Designing an antibody Fv against the TOFU-6 RRM domain

The starting design is an antibody Fv that sits across a helix of its target, the RRM domain of embryonic developmental protein tofu-6 from Caenorhabditis elegans. None of these binders has been made or tested, and all structures and binding effects are predictions.

Target: AGFHIRNIPKAWNDWNLFHVFQNFGKVSYCRVVGQSNDGQVQLGFVNMMSVADADEVRKNLNDGNLIGENFTLKVTDHKN

Starting design: VH: QVQLQESGPGLVKPSETLSLTCTVSGSSIINSSVHWVRQPPGKGLEGLGVILVRGKTDYNSALMSRVTISKDNSKSQVSLKMSSLTAADTAVYYCARESIDNPLLVWGQGTTVTVSS VL: DIQMTQSPSSLSASLGDRVTISCSASQGISRYLNWYQQKPDGTVKLLIYYASSLESGVPSRFSGSGSGTDYTLTISSLQPEDIATYYCQQRYDLPITFGGGTKLEIK

Backbone model:
Amino acid sequence: AGFHIRNIPKAWNDWNLFHVFQNFGKVSYCRVVGQSNDGQVQLGFVNMMSVADADEVRKNLNDGNLIGENFTLKVTDHKN
Amino acid sequence: QVQLQESGPGLVKPSETLSLTCTVSGSSIINSSVHWVRQPPGKGLEGLGVILVRGKTDYNSALMSRVTISKDNSKSQVSLKMSSLTAADTAVYYCARESIDNPLLVWGQGTTVTVSS
Amino acid sequence: DIQMTQSPSSLSASLGDRVTISCSASQGISRYLNWYQQKPDGTVKLLIYYASSLESGVPSRFSGSGSGTDYTLTISSLQPEDIATYYCQQRYDLPITFGGGTKLEIK
């Protein structure tokens, strides 16, 4: 039940990303792993504890985007 | 600046229901999670529960049968209701806000509630 | 709910001393832990978030460390204004829970 996260703000760390996804369910793994090619945003991974928790994330996407007041995260399913 | 103000009765009788309101100003609460935290006199901080951005609640397991938290986005208000009050519920009650993207709590000033006959 | 155990419950130290306060969680909390200072007037202030990150405006004599279940707050050189009660708080699982507090006094 994992996601690849793009467009993470440069100022964020694992803490910020964890907090966002915990609003949808229990998070089992969360990591900001690097910068985009142009260095303007970051990339990361989030695994939800259960399929039900991951489904809650999917229900809240708008065309693959998780939209907040000051951010838009691009969320796609993560392949093994 | 985001500011939080708790309001409600200062004195409530045992067995009655406490009703507190947290009013958030300086920002919309649509993207906010709001926690309620209390502190009995001379004792530590105790989380009562939270209402998340989309309205889901999670309550302290020892209190969950007596606590309800609700959010009114249009009024920028979050309420706490706690039933079956006893003297042990005497405390300062705080609301504390975090946004979906900023996990750091902003605390209100607190409101003192005394449960006494 | 995650239980947070804080020690000592009270502590008396001299100005300039190094002070260490411990916090233990009933399960691993992956550094999703904050430290707060509550002044005698009751105001609550965030000191440290994410186990070791210093909040803006907090003096550098404060630091946090730890992982898994065990975390510490350190004051490298105690100052008069550090008279307060300190609380750890986990933000790994909801609802948030706090340690029992450590009351710090200057002797």

H: and L: mark the binder's heavy and light chains, and unprefixed residues belong to the target. Numbering is sequential along each chain.

L:Tyr32, L:Tyr49 and L:Tyr50 gather around Trp15. CDR-H3 lies against His19 and reaches Phe71, while H:Ser33 and H:Val53 meet Asn23. Salt bridges join H:Arg54 to Glu56 and L:Asp93 to Lys26. Each mutant is built from and compared with the incumbent, the best design so far.

1. What does H:R54Y/H:E98N/H:S99L do? Result: computed binding goes up, and this mutant becomes the incumbent. H:Tyr54 gives up the Glu56 salt bridge and rests against Asn23 and Phe24. H:Asn98 keeps a hydrogen bond to His19, and the H:Leu99 backbone adds another. The mutations arrive together, so none can take the credit.

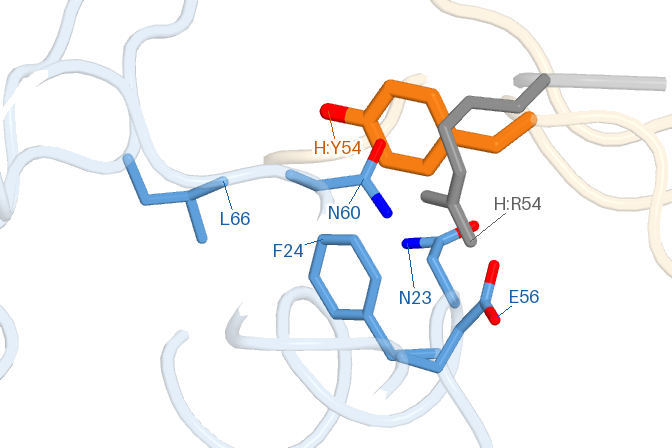
H:R54Y near Asn23, Phe24, Glu56 and Asn60, with the old side chain gray, the new one orange and target residues blue. Each close-up shows one of several predicted models, with close polar atoms joined by dashes; a bond that most other predictions lack is treated as absent in the text.

2. How does H:P103I fare in CDR-H3? Result: computed binding goes down, so proline stays. Both residues touch Trp15 and His19, leaving the drop unexplained by contacts. Proline's ring may help hold the loop's shape.

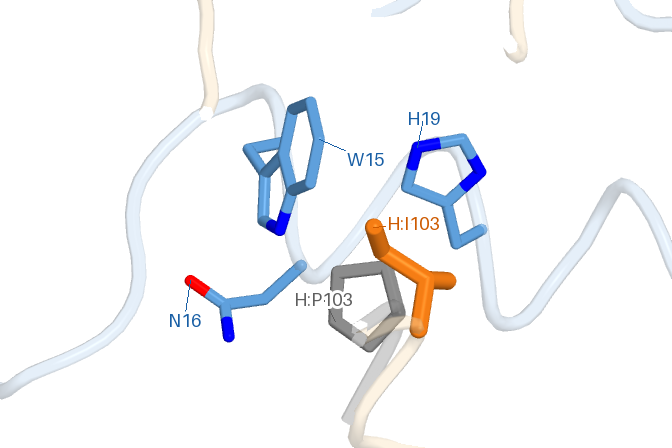
H:P103I beside Trp15, Asn16 and His19.

3. What follows from H:L99S? Result: a rise in computed binding gives a new incumbent. The backbone hydrogen bond moves from His19 to Asn23, which H:Asn98 now also bonds. H:Lys56 gains a salt bridge to Asp53, and H:Asp101 bonds the Glu69 backbone. A small side chain may let the loop settle better.

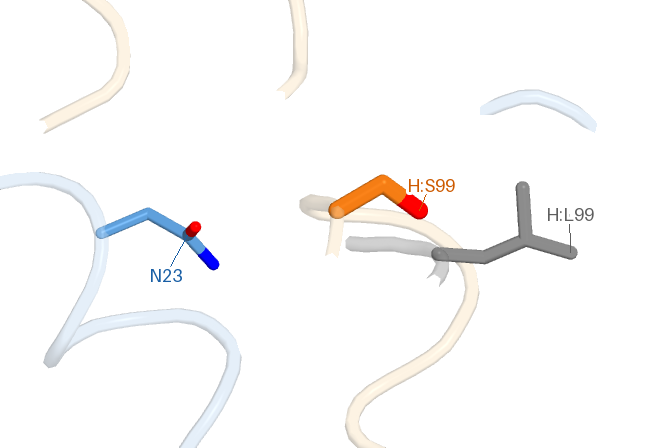
H:L99S beside Asn23.

4. What about H:L104N in CDR-H3? Result: computed binding holds about level, and the incumbent stays. Nonpolar contact with Trp15 becomes a hydrogen bond. Elsewhere, H:Val53 gains a backbone bond to Asn23 while the Asp53 salt bridge is lost, so gains and losses may cancel.

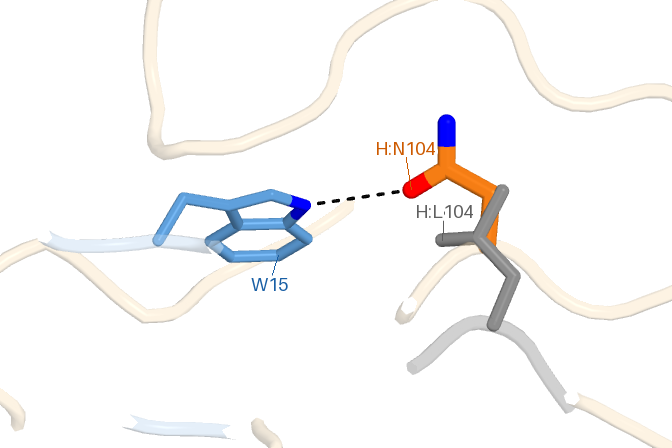
H:L104N beside Trp15.

5. What happens with H:I100M/H:P103M/L:Y50L? Result: computed binding falls sharply, and the mutant is dropped. H:Met100 keeps Phe71 but leaves Asn23 and Phe24 for Leu66. H:Met103 retains proline's partners, while L:Leu50 keeps Trp15 and loses Asn13. Flexible methionines may fit less snugly, but no mutation is isolated.

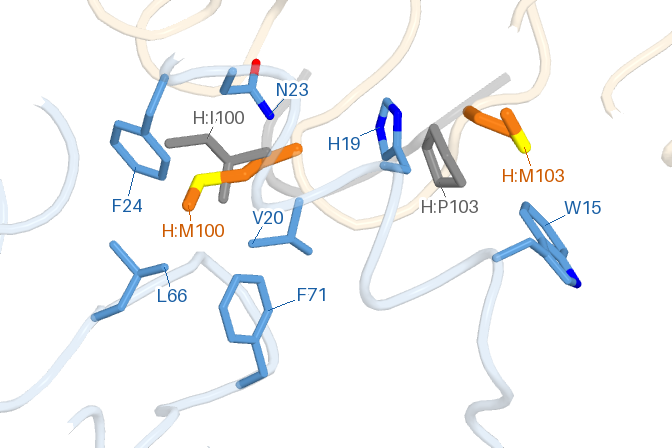
H:I100M/H:P103M among Trp15, His19, Asn23, Phe24, Leu66 and Phe71.

6. How does H:L52Y/H:D101K compare? Result: computed binding is about the same, so neither is kept. H:Tyr52 extends leucine's contact with Asn23 and Phe24 to Gly25. H:Lys101 removes a like-charge pairing with Glu69 and bonds the backbones of Ile67 and Glu69. H:Pro103 loses Trp15, which may offset these gains.

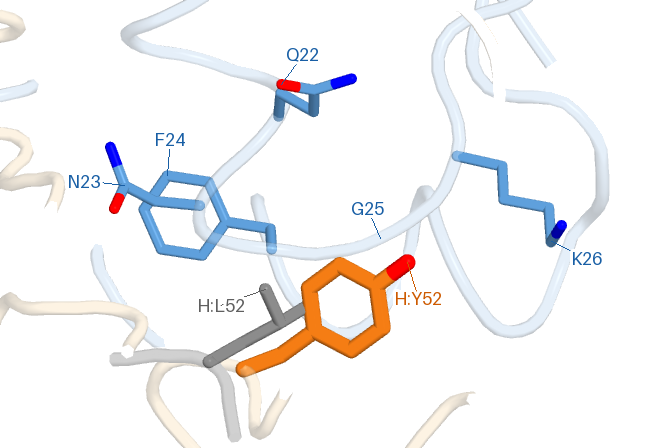
H:L52Y near Gln22, Asn23, Phe24, Gly25 and Lys26.

7. What does H:Y54R/H:K56S/H:N98E do? Result: computed binding goes far down, and the incumbent stands. H:Arg54 regains the Glu56 salt bridge, but H:Ser56 loses the one to Asp53. H:Glu98 lies against His19 without bonding Asn23, and H:Leu52, H:Val53 and H:Ile100 also leave Asn23. That shared retreat plausibly contributes.

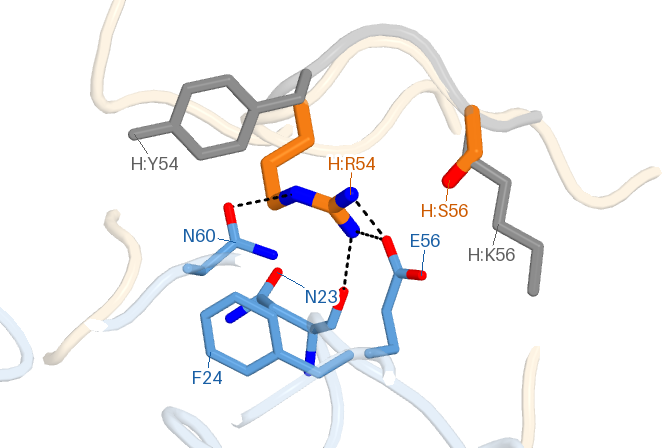
H:Y54R/H:K56S near Asn23, Phe24, Glu56 and Asn60, with the old binder superimposed on the new pose.

8. What is the effect of L:D93Q in CDR-L3? Result: computed binding drops, so aspartate stays. Neutral glutamine loses the Lys26 salt bridge and only grazes Gln22 and Lys26. The charge pair appears useful, although some heavy-chain contacts with Asp53 and Asn23 also disappear.

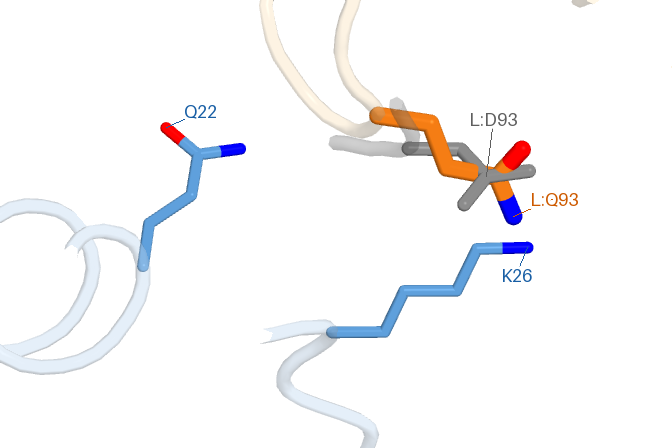
L:D93Q beside Gln22 and Lys26.

9. How does H:Y54V/H:D101H/H:P103I fare? Result: the mutant lowers computed binding and is set aside. H:Val54 keeps Phe24 but loses tyrosine's hydrogen bond to Asn60. H:His101 bonds Glu69 and touches Phe71, and H:Ile103 adds Asn16. H:P103I is unfavorable alone, so it may account for some of the loss.

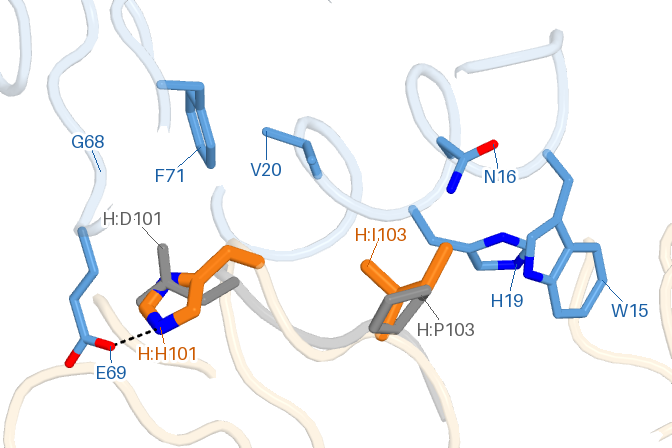
H:D101H/H:P103I near Trp15, Asn16, His19, Glu69 and Phe71.

10. What about H:S33G/L:Y32F/L:N34D? Result: computed binding goes down, and none is kept. Glycine lacks the hydroxyl with which H:Ser33 bonds Asn23. L:Phe32 keeps Trp15 and Phe18 but trades His19 for Asp14, while L:Asp34, like asparagine, only brushes Trp15. Their separate effects are unresolved.

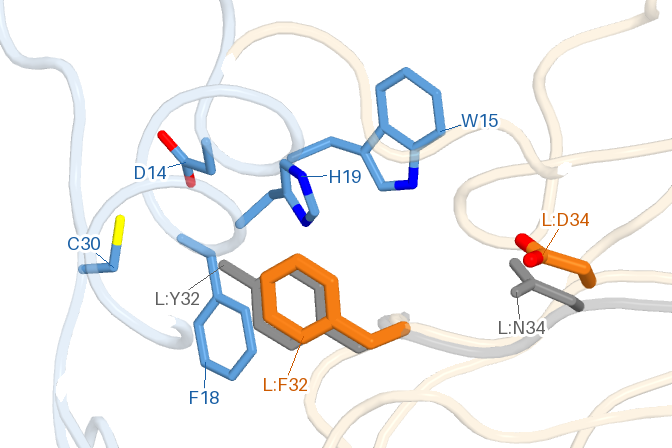
L:Y32F/L:N34D near Asp14, Trp15, Phe18 and His19.

11. What happens with H:I30T/H:Y54R? Result: computed binding rises, making this the incumbent. Neither H:Ile30 nor H:Thr30 makes lasting contact with the target. H:Arg54 keeps Phe24 and exchanges the Asn60 hydrogen bond for a Glu56 salt bridge, despite positive Lys59 nearby. That pairing may help, but an indirect effect of threonine cannot be excluded.

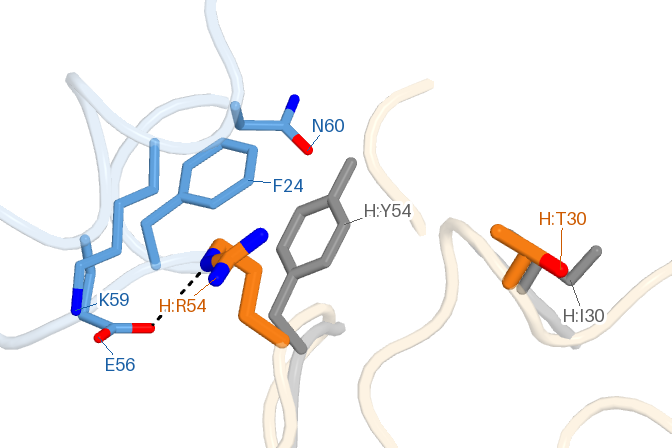
H:I30T/H:Y54R with Phe24, Glu56, Lys59 and Asn60.

12. What follows from H:S99E? Result: a steep fall in computed binding leaves serine in place. The backbone hydrogen bond shifts from Asn23 to His19, the partner it also has with leucine. Both larger residues do worse than serine in direct comparisons, suggesting that small size suits this position.

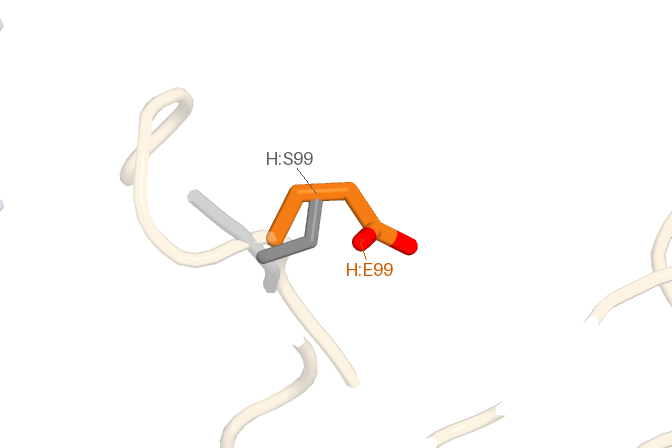
H:S99E, with the old binder superimposed on the new pose.

13. What does the framework mutation L:Y49F do? Result: computed binding hardly moves, and tyrosine stays. Either ring rests against Trp15, so the hydroxyl seems dispensable.

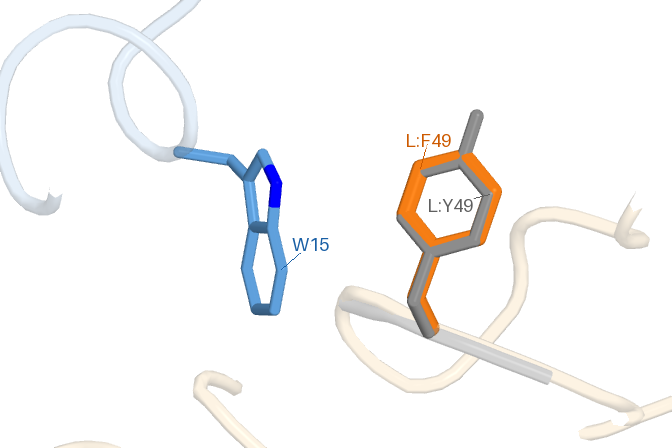
L:Y49F beside Trp15.

14. How does H:S33G/H:V53Q/L:L94F compare? Result: computed binding drops a long way, and the incumbent remains. H:Gly33 and H:Gln53 both lose hydrogen bonds to Asn23, though glutamine still touches Phe24. L:Phe94 keeps Gln22 but releases Lys26. Any of these losses could contribute.

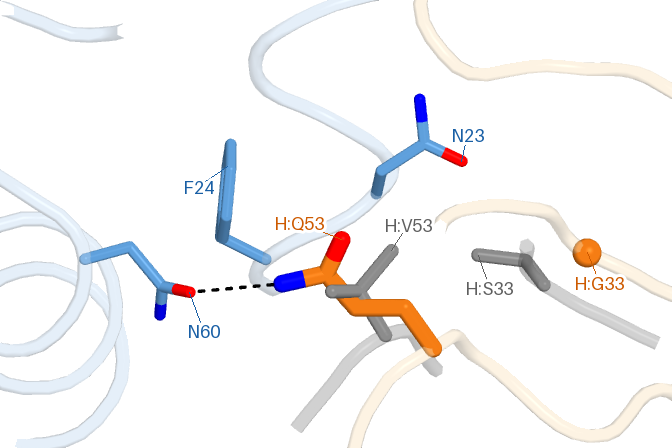
H:S33G/H:V53Q near Asn23, Phe24 and Asn60.

15. What is the effect of H:D101I? Result: computed binding goes sharply down, so aspartate stays. Isoleucine leans on Phe71 and loses the bond to the Glu69 backbone, while H:Leu52 and H:Ile100 leave Phe24. Polar anchoring seems to matter more here than relieving charge repulsion.

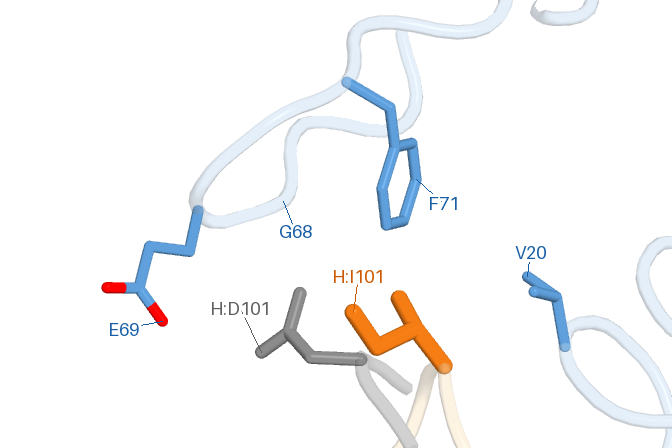
H:D101I near Val20, Gly68, Glu69 and Phe71.

16. How does L:Y32F fare alone? Result: computed binding is essentially unchanged, and tyrosine stays. Both rings meet Trp15, Phe18 and His19. This suggests that the drop in mutant 10 comes from its other mutations or their combination.

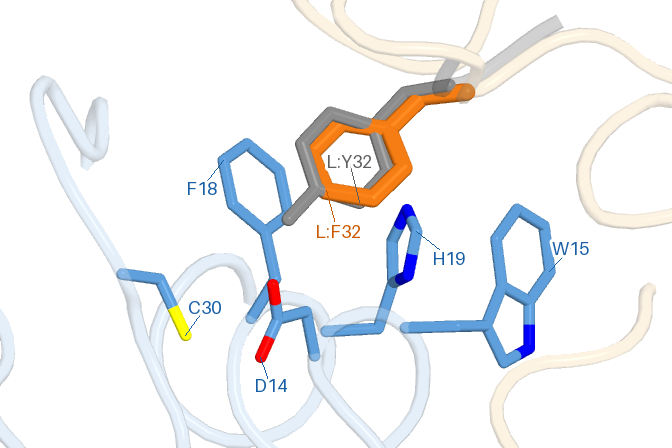
L:Y32F near Asp14, Trp15, Phe18 and His19.

The best design overall is mutant 11: VH: QVQLQESGPGLVKPSETLSLTCTVSGSSITNSSVHWVRQPPGKGLEGLGVILVRGKTDYNSALMSRVTISKDNSKSQVSLKMSSLTAADTAVYYCARNSIDNPLLVWGQGTTVTVSS VL: DIQMTQSPSSLSASLGDRVTISCSASQGISRYLNWYQQKPDGTVKLLIYYASSLESGVPSRFSGSGSGTDYTLTISSLQPEDIATYYCQQRYDLPITFGGGTKLEIK

Its computed binding is far above that of the start, and its interface is predicted with confidence. Because H:Arg54 and H:Ser99 are restored, it differs only by H:I30T/H:E98N. Neither is tested alone, and only H:Asn98 contacts the target.

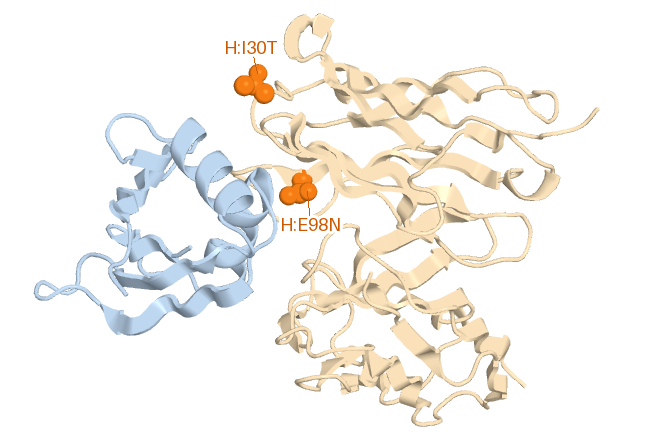
The final complex, with the target pale blue, the binder pale orange and the H:I30T/H:E98N side chains as orange spheres.

The predictions favor a binder that surrounds Asn23 with hydrogen bonds, from neutral polar H:Ser33 and H:Asn98 and the backbones of H:Val53 and a small H:Ser99. Nonpolar H:Leu52, H:Val53 and H:Ile100 cover neighboring Phe24. Around Trp15, they favor H:Pro103 and light-chain aromatic rings, with the hydroxyl of either L:Tyr32 or L:Tyr49 optional. Complementary charges complete the interface: L:Asp93 with Lys26 and, on less direct evidence, H:Arg54 with Glu56 and H:Lys56 with Asp53.

The predictions argue against enlarging H:Ser99, replacing H:Pro103 with isoleucine, making H:Asp101 hydrophobic or neutralizing L:Asp93. They also disfavor combinations that strip contacts from Asn23.